# Reading an antibody interface, substitution by substitution

The target, a dinitrogenase iron-molybdenum cofactor biosynthesis domain-containing protein from Prolixibacteraceae: MRIAVTTSNGEKVDQHFGKATSFNIYDVEDGALKMVDLRQVESYCECEDGEPVEPNHKFKQDRFSKVKETIKDCEKLYTLQIGDVPKEKLEIVGIAVQECKCAIDKIPNCKGECK

The starting antibody Fv: VH: EVQLVESGGGLVQPGGSLRLSCAASGFDFSNKKMNWVRQAPGKGLEWVGEIRGGPRVSTTHYAESVKGRFTISRDDSKNSLYLQMNSLKTEDTAVYYCARLPIDLVIRGPNPDNKSPWGQGTTVTVSS VL: DIVMTQTPLSLSVTPGQPASISCKSSQSFVAPFGISFLNWVLQKPGQSPQRLIYEASKRDSGVPDRFSGSGSGTDFTLKISRVEAEDVGVYYCMQLLQPPTFGQGTKLEIK

Computed backbone of the complex, before any changes:
């Protein structure tokens, strides 16, 4: 299983989907966890530092498409937080979404209950 | 023994096309991100592009100098990597290498393979 | 794109003497756990490139211990403690984040 994670340091899932500028890509197999790529992306949210992520603004479609293309080989995304619309759109294209604030090294043993 | 062997180089006129192949052996090719790197005569190494491995889709990325003209593909059943070069220019003259450039970092579990093979190269000459 | 700058571009070294090659990046590219995905690659005359150092400081299998890599952030160094004749060639640093980029190369020659 290939997963994408939004993280600042590779230890915990700690970044909001809208503000992430990179994805850590892992292969998960039989309790093993291996980082196989680090992918940079223009953030989904065109926000200045310190600004909240605004829901429901018109330009998200173009930025969403760039993010989707970056992780479309992944089966699951782990992120701290994500808006309902981008979450639904990822799930439509077959990318499961898990919101959590969890340790990345615990993901292989987690069945969607990581905190 | 891990090996990469390129083929398909040759002499071609500007505007022409050429297809390079890279045969892989001795490792699990299907999961590995693969790269093309080139070296113009008397110059340094230049990354050309990559193709990702994995179970779903194989995504590609290219250097700006070749984007729109070059296409990387793979055939996992044949352990083969390809570079289709179209609209060739004289500045595309180089030795072309296929290479594995891993960033695999094991977080948990066994550490299977971090080898970084390079092929012997195949020469492309674009000249009138 | 991250620009990798090597210095010097050429070295002429007496056998048995040390050599040092600097590689500087235009921006930091540290990965999880403080790891830098920076390789040192040697291309000997008439040969294809071969990896010497990965993750800035780890020697590849079969690489003599006279080769050492160090550095983090933006500043990296390859050292050869005692240069031998078989060390002749062009040394490249490269970073492995997207897109991967190479330094210009450092040609090592024997005096």
């Amino acid at each position: 299983m290939r997963i994408a994670v939004t993280t600042s340091n590779g230890e915990k899932v700690d970044q909001h989907f809208g503000k992430a500028t990179s994805f850590n890509i892992y292969d998960v197999e039989d309790g093993a966890l291996k980082m196989v790529d680090l992918r940079q992306v223009e953030s989904y949210c065109e926000c200045e530092d310190g600004e909240p992520v605004e829901p429901n603004h018109k330009f998200k479609q173009d930025r969403f498409s760039k993010v989707k293309e970056t992780i479309k080989d992944c089966e699951k995304l782990y992120t701290l937080q994500i808006g309902d619309v981008p979450k639904e759109k990822l799930e439509i294209v077959g990318i499961a979404v898990q919101e959590c604030k969890c340790a990345i090294d615990k993901i292989p043993n987690c069945k969607g209950e990581c905190k | 023994e891990v090996q990469l062997v390129e083929s398909g180089g040759g002499l071609v006129q500007p505007g022409g096309s050429l297809r390079l192949s890279c045969a892989a052996s001795g490792f699990d090719f299907s999961n590995k991100k693969m790269n093309w790197v080139r070296q113009a005569p008397g110059k340094g190494l230049e990354w050309v592009g990559e193709i990702r491995g994995g179970p779903r889709v194989s995504t590609t990325h290219y250097a700006e100098s070749v984007k729109g003209r070059f296409t990387i593909s793979r055939d996992d059943s044949k352990n083969s990597l390809y570079l289709q070069m179209n609209s060739l220019k004289t500045e595309d003259t180089a030795v072309y290498y296929c290479a594995r450039l891993p960033i695999d970092l094991v977080i948990r579990g066994p550490n299977p393979d971090n080898k970084s093979p390079w092929g012997q190269g195949t020469t492309v000459t674009v000249s009138s | 794109d991250i620009v990798m700058t090597q210095t010097p571009l050429s070295l002429s070294v007496t056998p048995g003497q040390p050599a040092s090659i600097s590689c500087k990046s235009s921006q930091s590219f540290v990965a999880p756990f403080g790891i830098s995905f920076l390789n040192w690659v040697l291309q000997k005359p008439g040969q294809s490139p071969q990896r010497l150092i990965y993750e800035a400081s780890k020697r590849d299998s079969g690489v003599p211990d006279r080769f050492s890599g160090s550095g983090s952030g933006t500043d990296f160094t390859l050292k050869i403690s005692r240069v031998e004749a078989e060390d002749v060639g062009v040394y490249y640093c490269m970073q492995l984040l997207q897109p991967p980029t190479f330094g210009q190369g450092t040609k090592l020659e024997i005096k």

The site centres on target strand residues L33 to Q40. Heavy-chain CDR-H3 pairs with their backbone, CDR-H2 reaches the target's K72 to E75 loop, and the light chain lies against target M35 and L38. All structures and binding effects here are inferred by computation, not measured.

Numbering runs sequentially along each chain rather than following an antibody scheme. Each design modifies the best one so far, called the parent sequence.

## The central strand and its neighbours

Heavy-chain L105W enlarges a residue whose backbone hydrogen-bonds to that of target M35. Predicted binding is reduced. The variant cannot be placed reliably on the target, so its contacts are unknown, but the indole may be too bulky for this position.

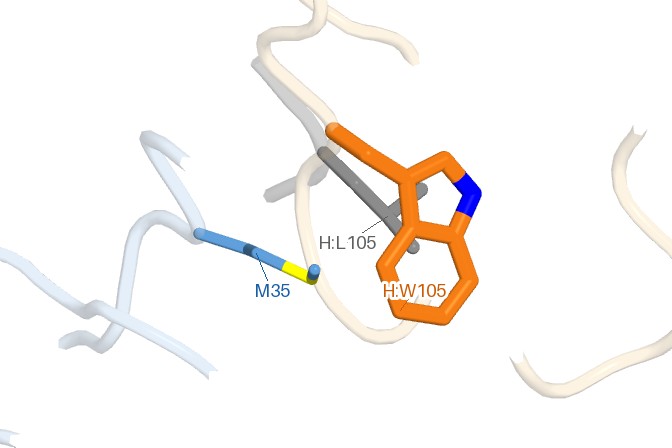
Heavy-chain L105W beside target M35, with the old side chain gray, the new one orange and target residues blue. These views use one predicted model apiece and draw its polar contacts as dashes; some don't hold up in repeat predictions, and the text doesn't count them.

Heavy-chain V57G+L105G removes a valine resting on target K72 and the leucine side chain opposite M35. This design should bind far less avidly than the parent sequence. No dependable bound structure emerges. Glycines may cost both packing and loop rigidity, though neither substitution can be blamed alone.

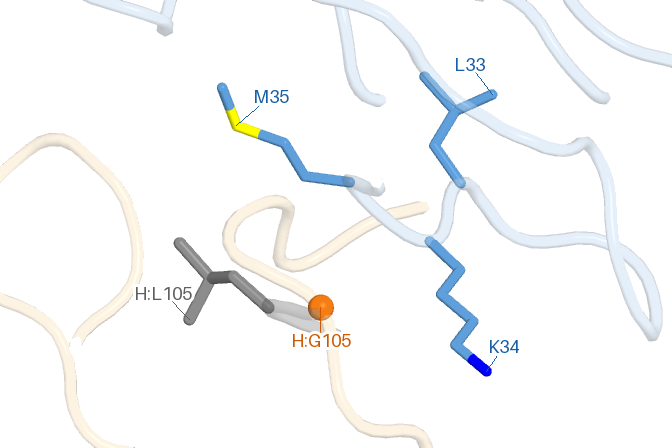
Heavy-chain L105G with target L33, K34 and M35.

Heavy-chain R52E reverses the charge of an arginine that forms a salt bridge with target D37 but also lies against the positive R39. The variant is predicted to underperform the parent sequence. Its placement is uncertain; plausibly, another acid is unwelcome near target D37, which already has heavy-chain E50 close by.

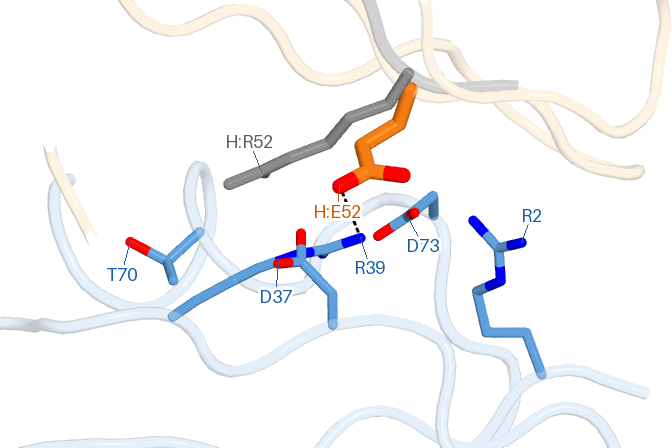
Heavy-chain R52E among target R2, D37, R39, T70 and D73.

Heavy-chain G109M adds a side chain where glycine just grazes target A32. Computed affinity worsens. There is no trustworthy complex to inspect, but the loop may need glycine's small size or the backbone angles it permits.

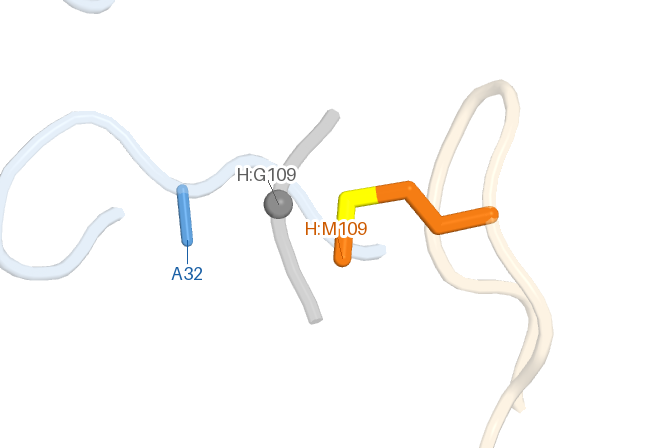
Heavy-chain G109M near target A32, laid onto the earlier design's pose.

Light-chain A31Y+F37Y changes two residues in slight contact with target L38 and M35, respectively. Expected affinity stands below that of the parent sequence. The binding geometry is unresolved, so crowding by the new ring and an awkwardly buried hydroxyl are only possibilities. The starting sequence remains the parent.

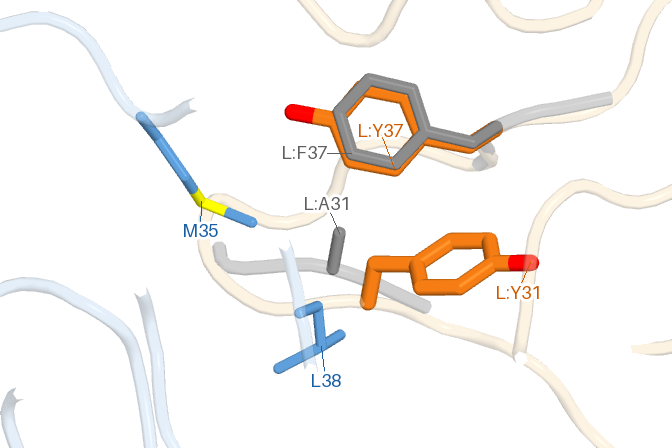
Light-chain A31Y+F37Y near target M35 and L38, laid onto the earlier design's pose.

## Charged contacts and the heavy-chain loops

Heavy-chain R52N+D104E neutralizes the arginine beside target D37 and R39 and lengthens the acid paired with K34. Modelled binding moves upward, and this becomes the parent sequence. The asparagine only brushes target D37, R39 and D73, while the glutamate keeps the salt bridge and reaches V36. A few contacts elsewhere lapse. Relief of repulsion from target R39 may outweigh the lost bridge to D37, but the two substitutions are not tested separately.

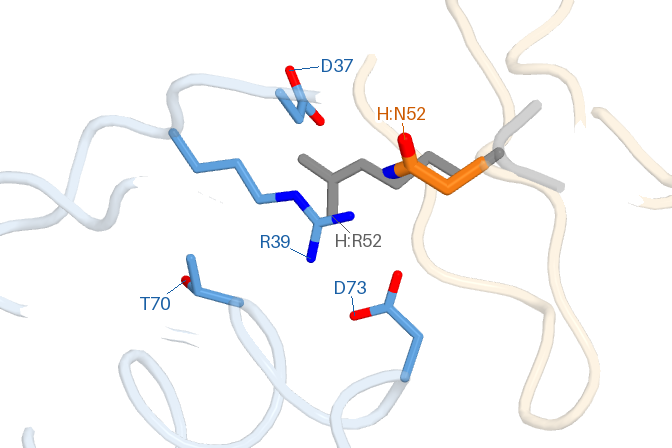
Heavy-chain R52N with target D37, R39, T70 and D73.

Heavy-chain T59I+G109F replaces a threonine loosely touching target R39, E69, T70, K72 and D73, along with the glycine near A32. Binding is predicted to be reduced. The isoleucine settles against target K72 and D73, but the phenylalanine finds no lasting partner, and heavy-chain R108 loses its hydrogen bonds to the backbone of target L33 and D105. Together with heavy-chain G109M, this suggests that a large side chain here distorts CDR-H3.

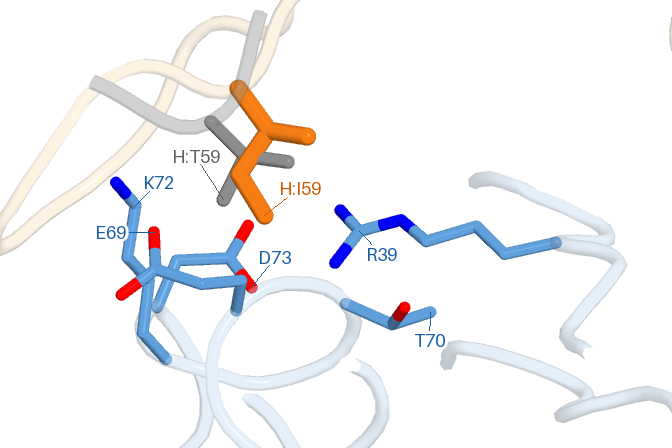
Heavy-chain T59I with target R39, E69, T70, K72 and D73.

Heavy-chain P110G replaces a proline that has no persistent target contact. The design should bind more avidly than the parent sequence, and it is carried forward. The glycine merely skims target A32, and heavy-chain R56 loses a hydrogen bond to target G94, so contacts do not explain the gain. Removing proline's backbone constraint may let the loop sit more comfortably.

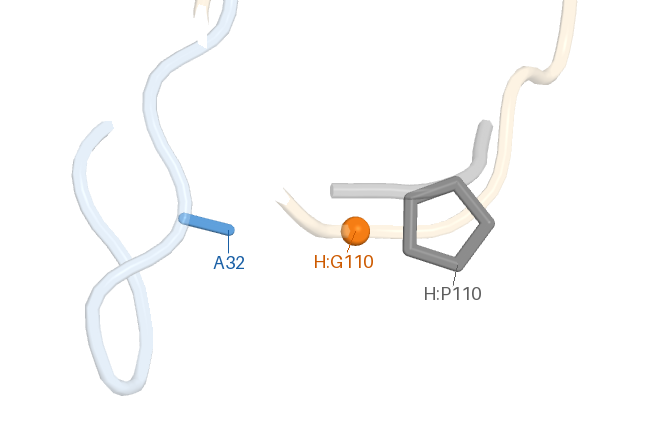
Heavy-chain P110G near target A32.

Heavy-chain N111W puts a large aromatic group where asparagine lightly touches target K34. Its predicted binding parallels that of the parent sequence, which is retained. Tryptophan makes the same marginal contact, suggesting that its extra surface goes unused.

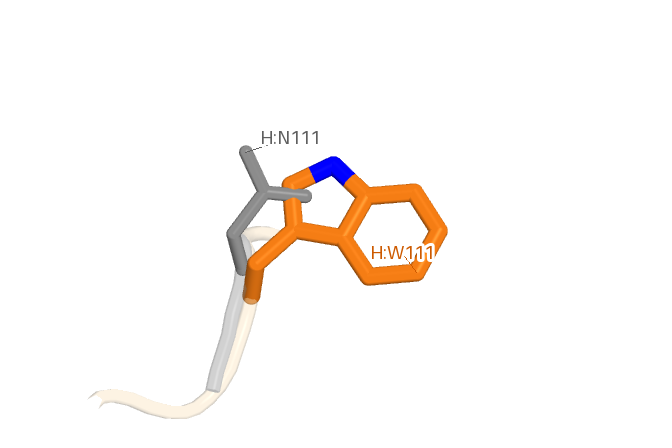
Heavy-chain N111W, with no target residue near enough to be drawn.

## Around target M35 and the light chain

Heavy-chain L105F alters a leucine that, in this parent, both nestles against target M35 and pairs with its backbone. Computed affinity worsens. Phenylalanine preserves both interactions, and light-chain F33 gains contact with target G10. However, light-chain F37 loses its packing against target M35, and heavy-chain R56 loses a hydrogen bond to target C74. The ring may fit only by displacing its neighbours.

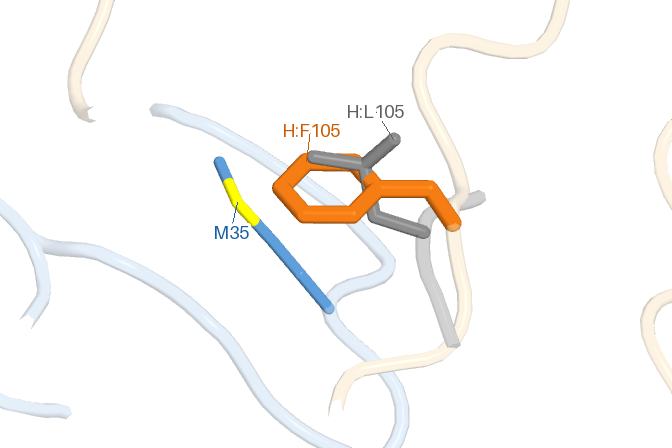
Heavy-chain L105F beside target M35.

Light-chain F33N+L97I changes residues lying against target E11 and L38, respectively. Expected affinity stands level with that of the parent sequence, so neither is kept. The asparagine sits loosely by target N9, G10 and M35, while the isoleucine contacts both L38 and Q40. Added packing, including some from light-chain P32, may offset the lost aromatic contact, or both changes may matter little.

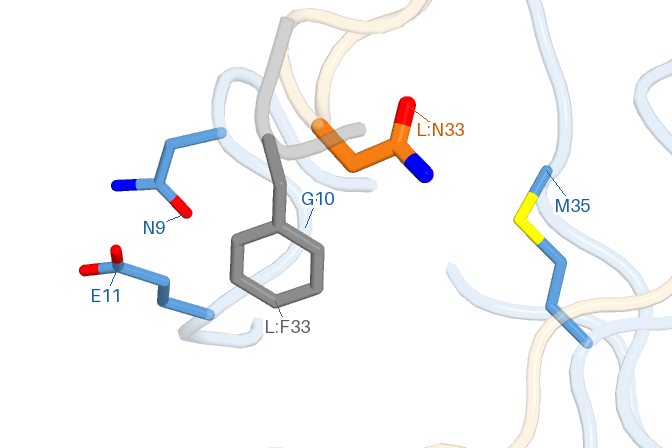
Light-chain F33N with target N9, G10, E11 and M35.

Next comes heavy-chain R108N + light-chain P32L. The arginine hydrogen-bonds to target N109 and the backbones of L33 and D105, and the proline rests on target M35. Modelled binding moves downward. Asparagine retains the backbone bonds but loses target N109, while leucine meets target N9 instead of M35. Either loss could contribute.

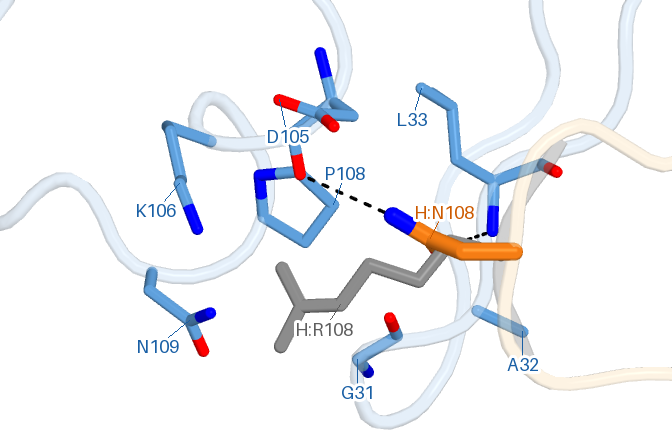
Heavy-chain R108N with nearby target residues, including L33, D105 and N109.

Heavy-chain T59V + light-chain A31V replaces a threonine against target K72 and an alanine just touching L38. Predicted binding is essentially unchanged, and the parent sequence stays. The heavy-chain valine contacts target R39, K72 and D73, the light-chain valine has no stable partner, and heavy-chain N52 gains a hydrogen bond to target D37. Extra nonpolar contact with such a charged patch may be worth little.

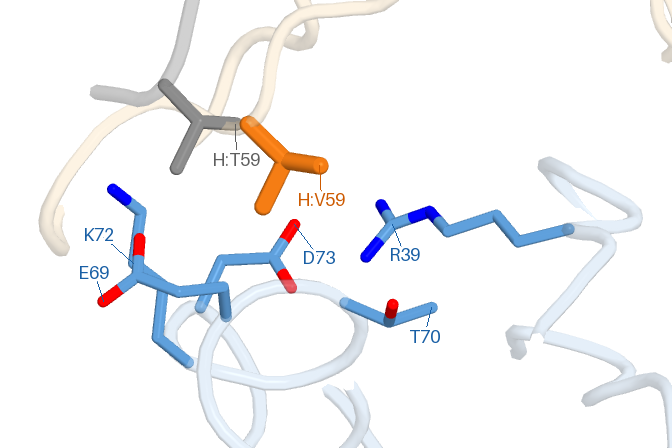
Heavy-chain T59V with target R39, E69, T70, K72 and D73.

## Target K34 to Q40 and the flanking surface

Heavy-chain E104D + light-chain L97I shortens the acid touching target K34 and V36 and reshapes the side chain against L38. The design should bind more avidly than the parent sequence, and both substitutions are carried forward. Aspartate keeps the salt bridge to target K34, isoleucine adds contact with Q40, and light-chain Q98 gains a backbone hydrogen bond to target L38. Better seating along the strand is a plausible reason, though neither substitution is isolated.

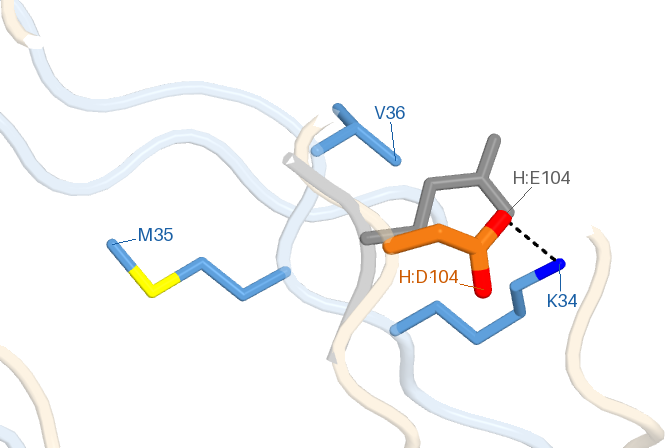
Heavy-chain E104D with target K34, M35 and V36.

Heavy-chain G53S + light-chain P32D changes a glycine whose backbone hydrogen-bonds to target R2 and a proline lying against G10 and M35. The variant is predicted to underperform the parent sequence. Serine keeps the bond to target R2; aspartate stays by G10 and bonds to N24 but gives up M35. Trading nonpolar contact for a charge may be costly, although the serine could also be responsible.

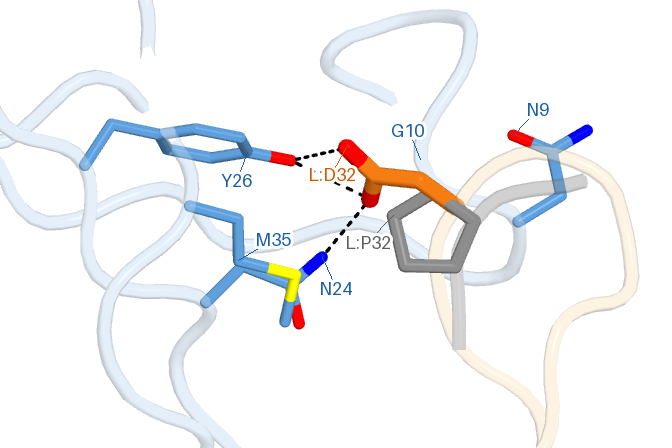
Light-chain P32D with target N9, G10, N24, Y26 and M35.

Light-chain A31V+I97L enlarges an alanine now grazing target N9 and restores leucine where isoleucine touches L38 and Q40. Computed affinity is maintained, and the parent sequence stays. Valine again finds no lasting contact, and leucine holds only target L38. This suggests that the isoleucine's contact with target Q40 is dispensable.

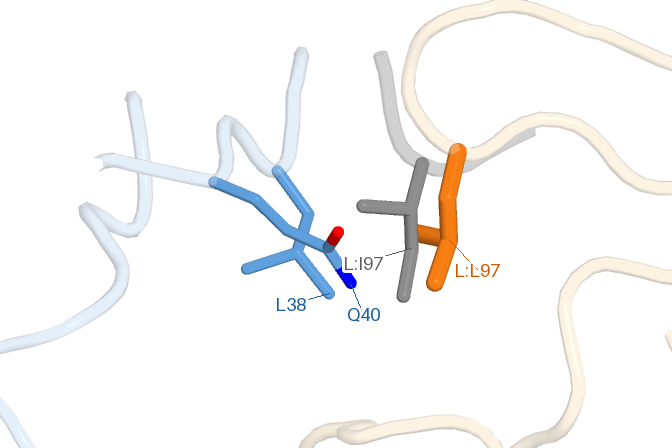
Light-chain I97L with target L38 and Q40.

## The whole interface

The highest-ranked design carries heavy-chain R52N+P110G and light-chain L97I, with heavy-chain position 104 back at aspartate. It is predicted to bind far better than the start, through a confidently modelled interface.

Its sequence: VH: EVQLVESGGGLVQPGGSLRLSCAASGFDFSNKKMNWVRQAPGKGLEWVGEINGGPRVSTTHYAESVKGRFTISRDDSKNSLYLQMNSLKTEDTAVYYCARLPIDLVIRGGNPDNKSPWGQGTTVTVSS VL: DIVMTQTPLSLSVTPGQPASISCKSSQSFVAPFGISFLNWVLQKPGQSPQRLIYEASKRDSGVPDRFSGSGSGTDFTLKISRVEAEDVGVYYCMQLIQPPTFGQGTKLEIK

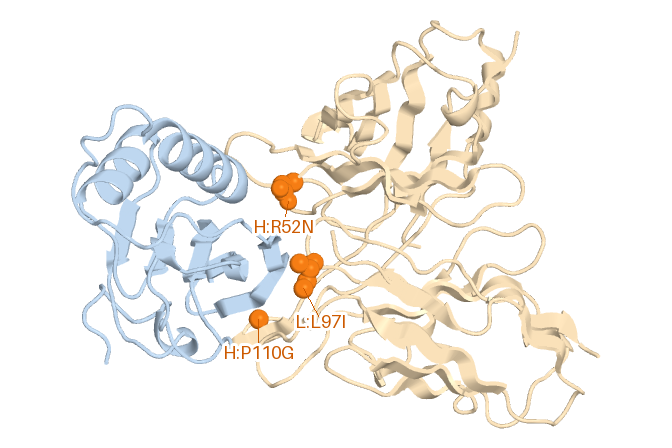
The final complex, with the target pale blue, the binder pale orange and side chains that differ from the start as orange spheres.

The predictions favor a CDR-H3 that pairs with the target's strand: heavy-chain L105 bonds to the backbone of target M35, and heavy-chain I107 and R108 to that of target L33. Salt bridges join heavy-chain D104 to target K34 and heavy-chain K33 to target D37, while heavy-chain R56 holds the backbone of target K72, C74 and G94. Heavy-chain K33, R56 and I107 are never varied, so their roles rest on modelled contacts alone.

On the heavy chain, the favored side chains are leucine at 105, a small neutral polar residue at 52, an acid at 104 and glycines at 109 and 110. On the light chain, they are P32 and F37 against target M35, and a branched aliphatic residue at 97 against target L38.

The predictions argue against aromatics at heavy-chain 105, an acid at heavy-chain 52 and bulk at heavy-chain 109. Paired substitutions also caution against stripping heavy-chain 57 and 105 to glycine, replacing light-chain P32, or placing tyrosines at light-chain 31 and 37. Above all, they favor side chains that leave the backbone pairing and the packing around target M35 intact.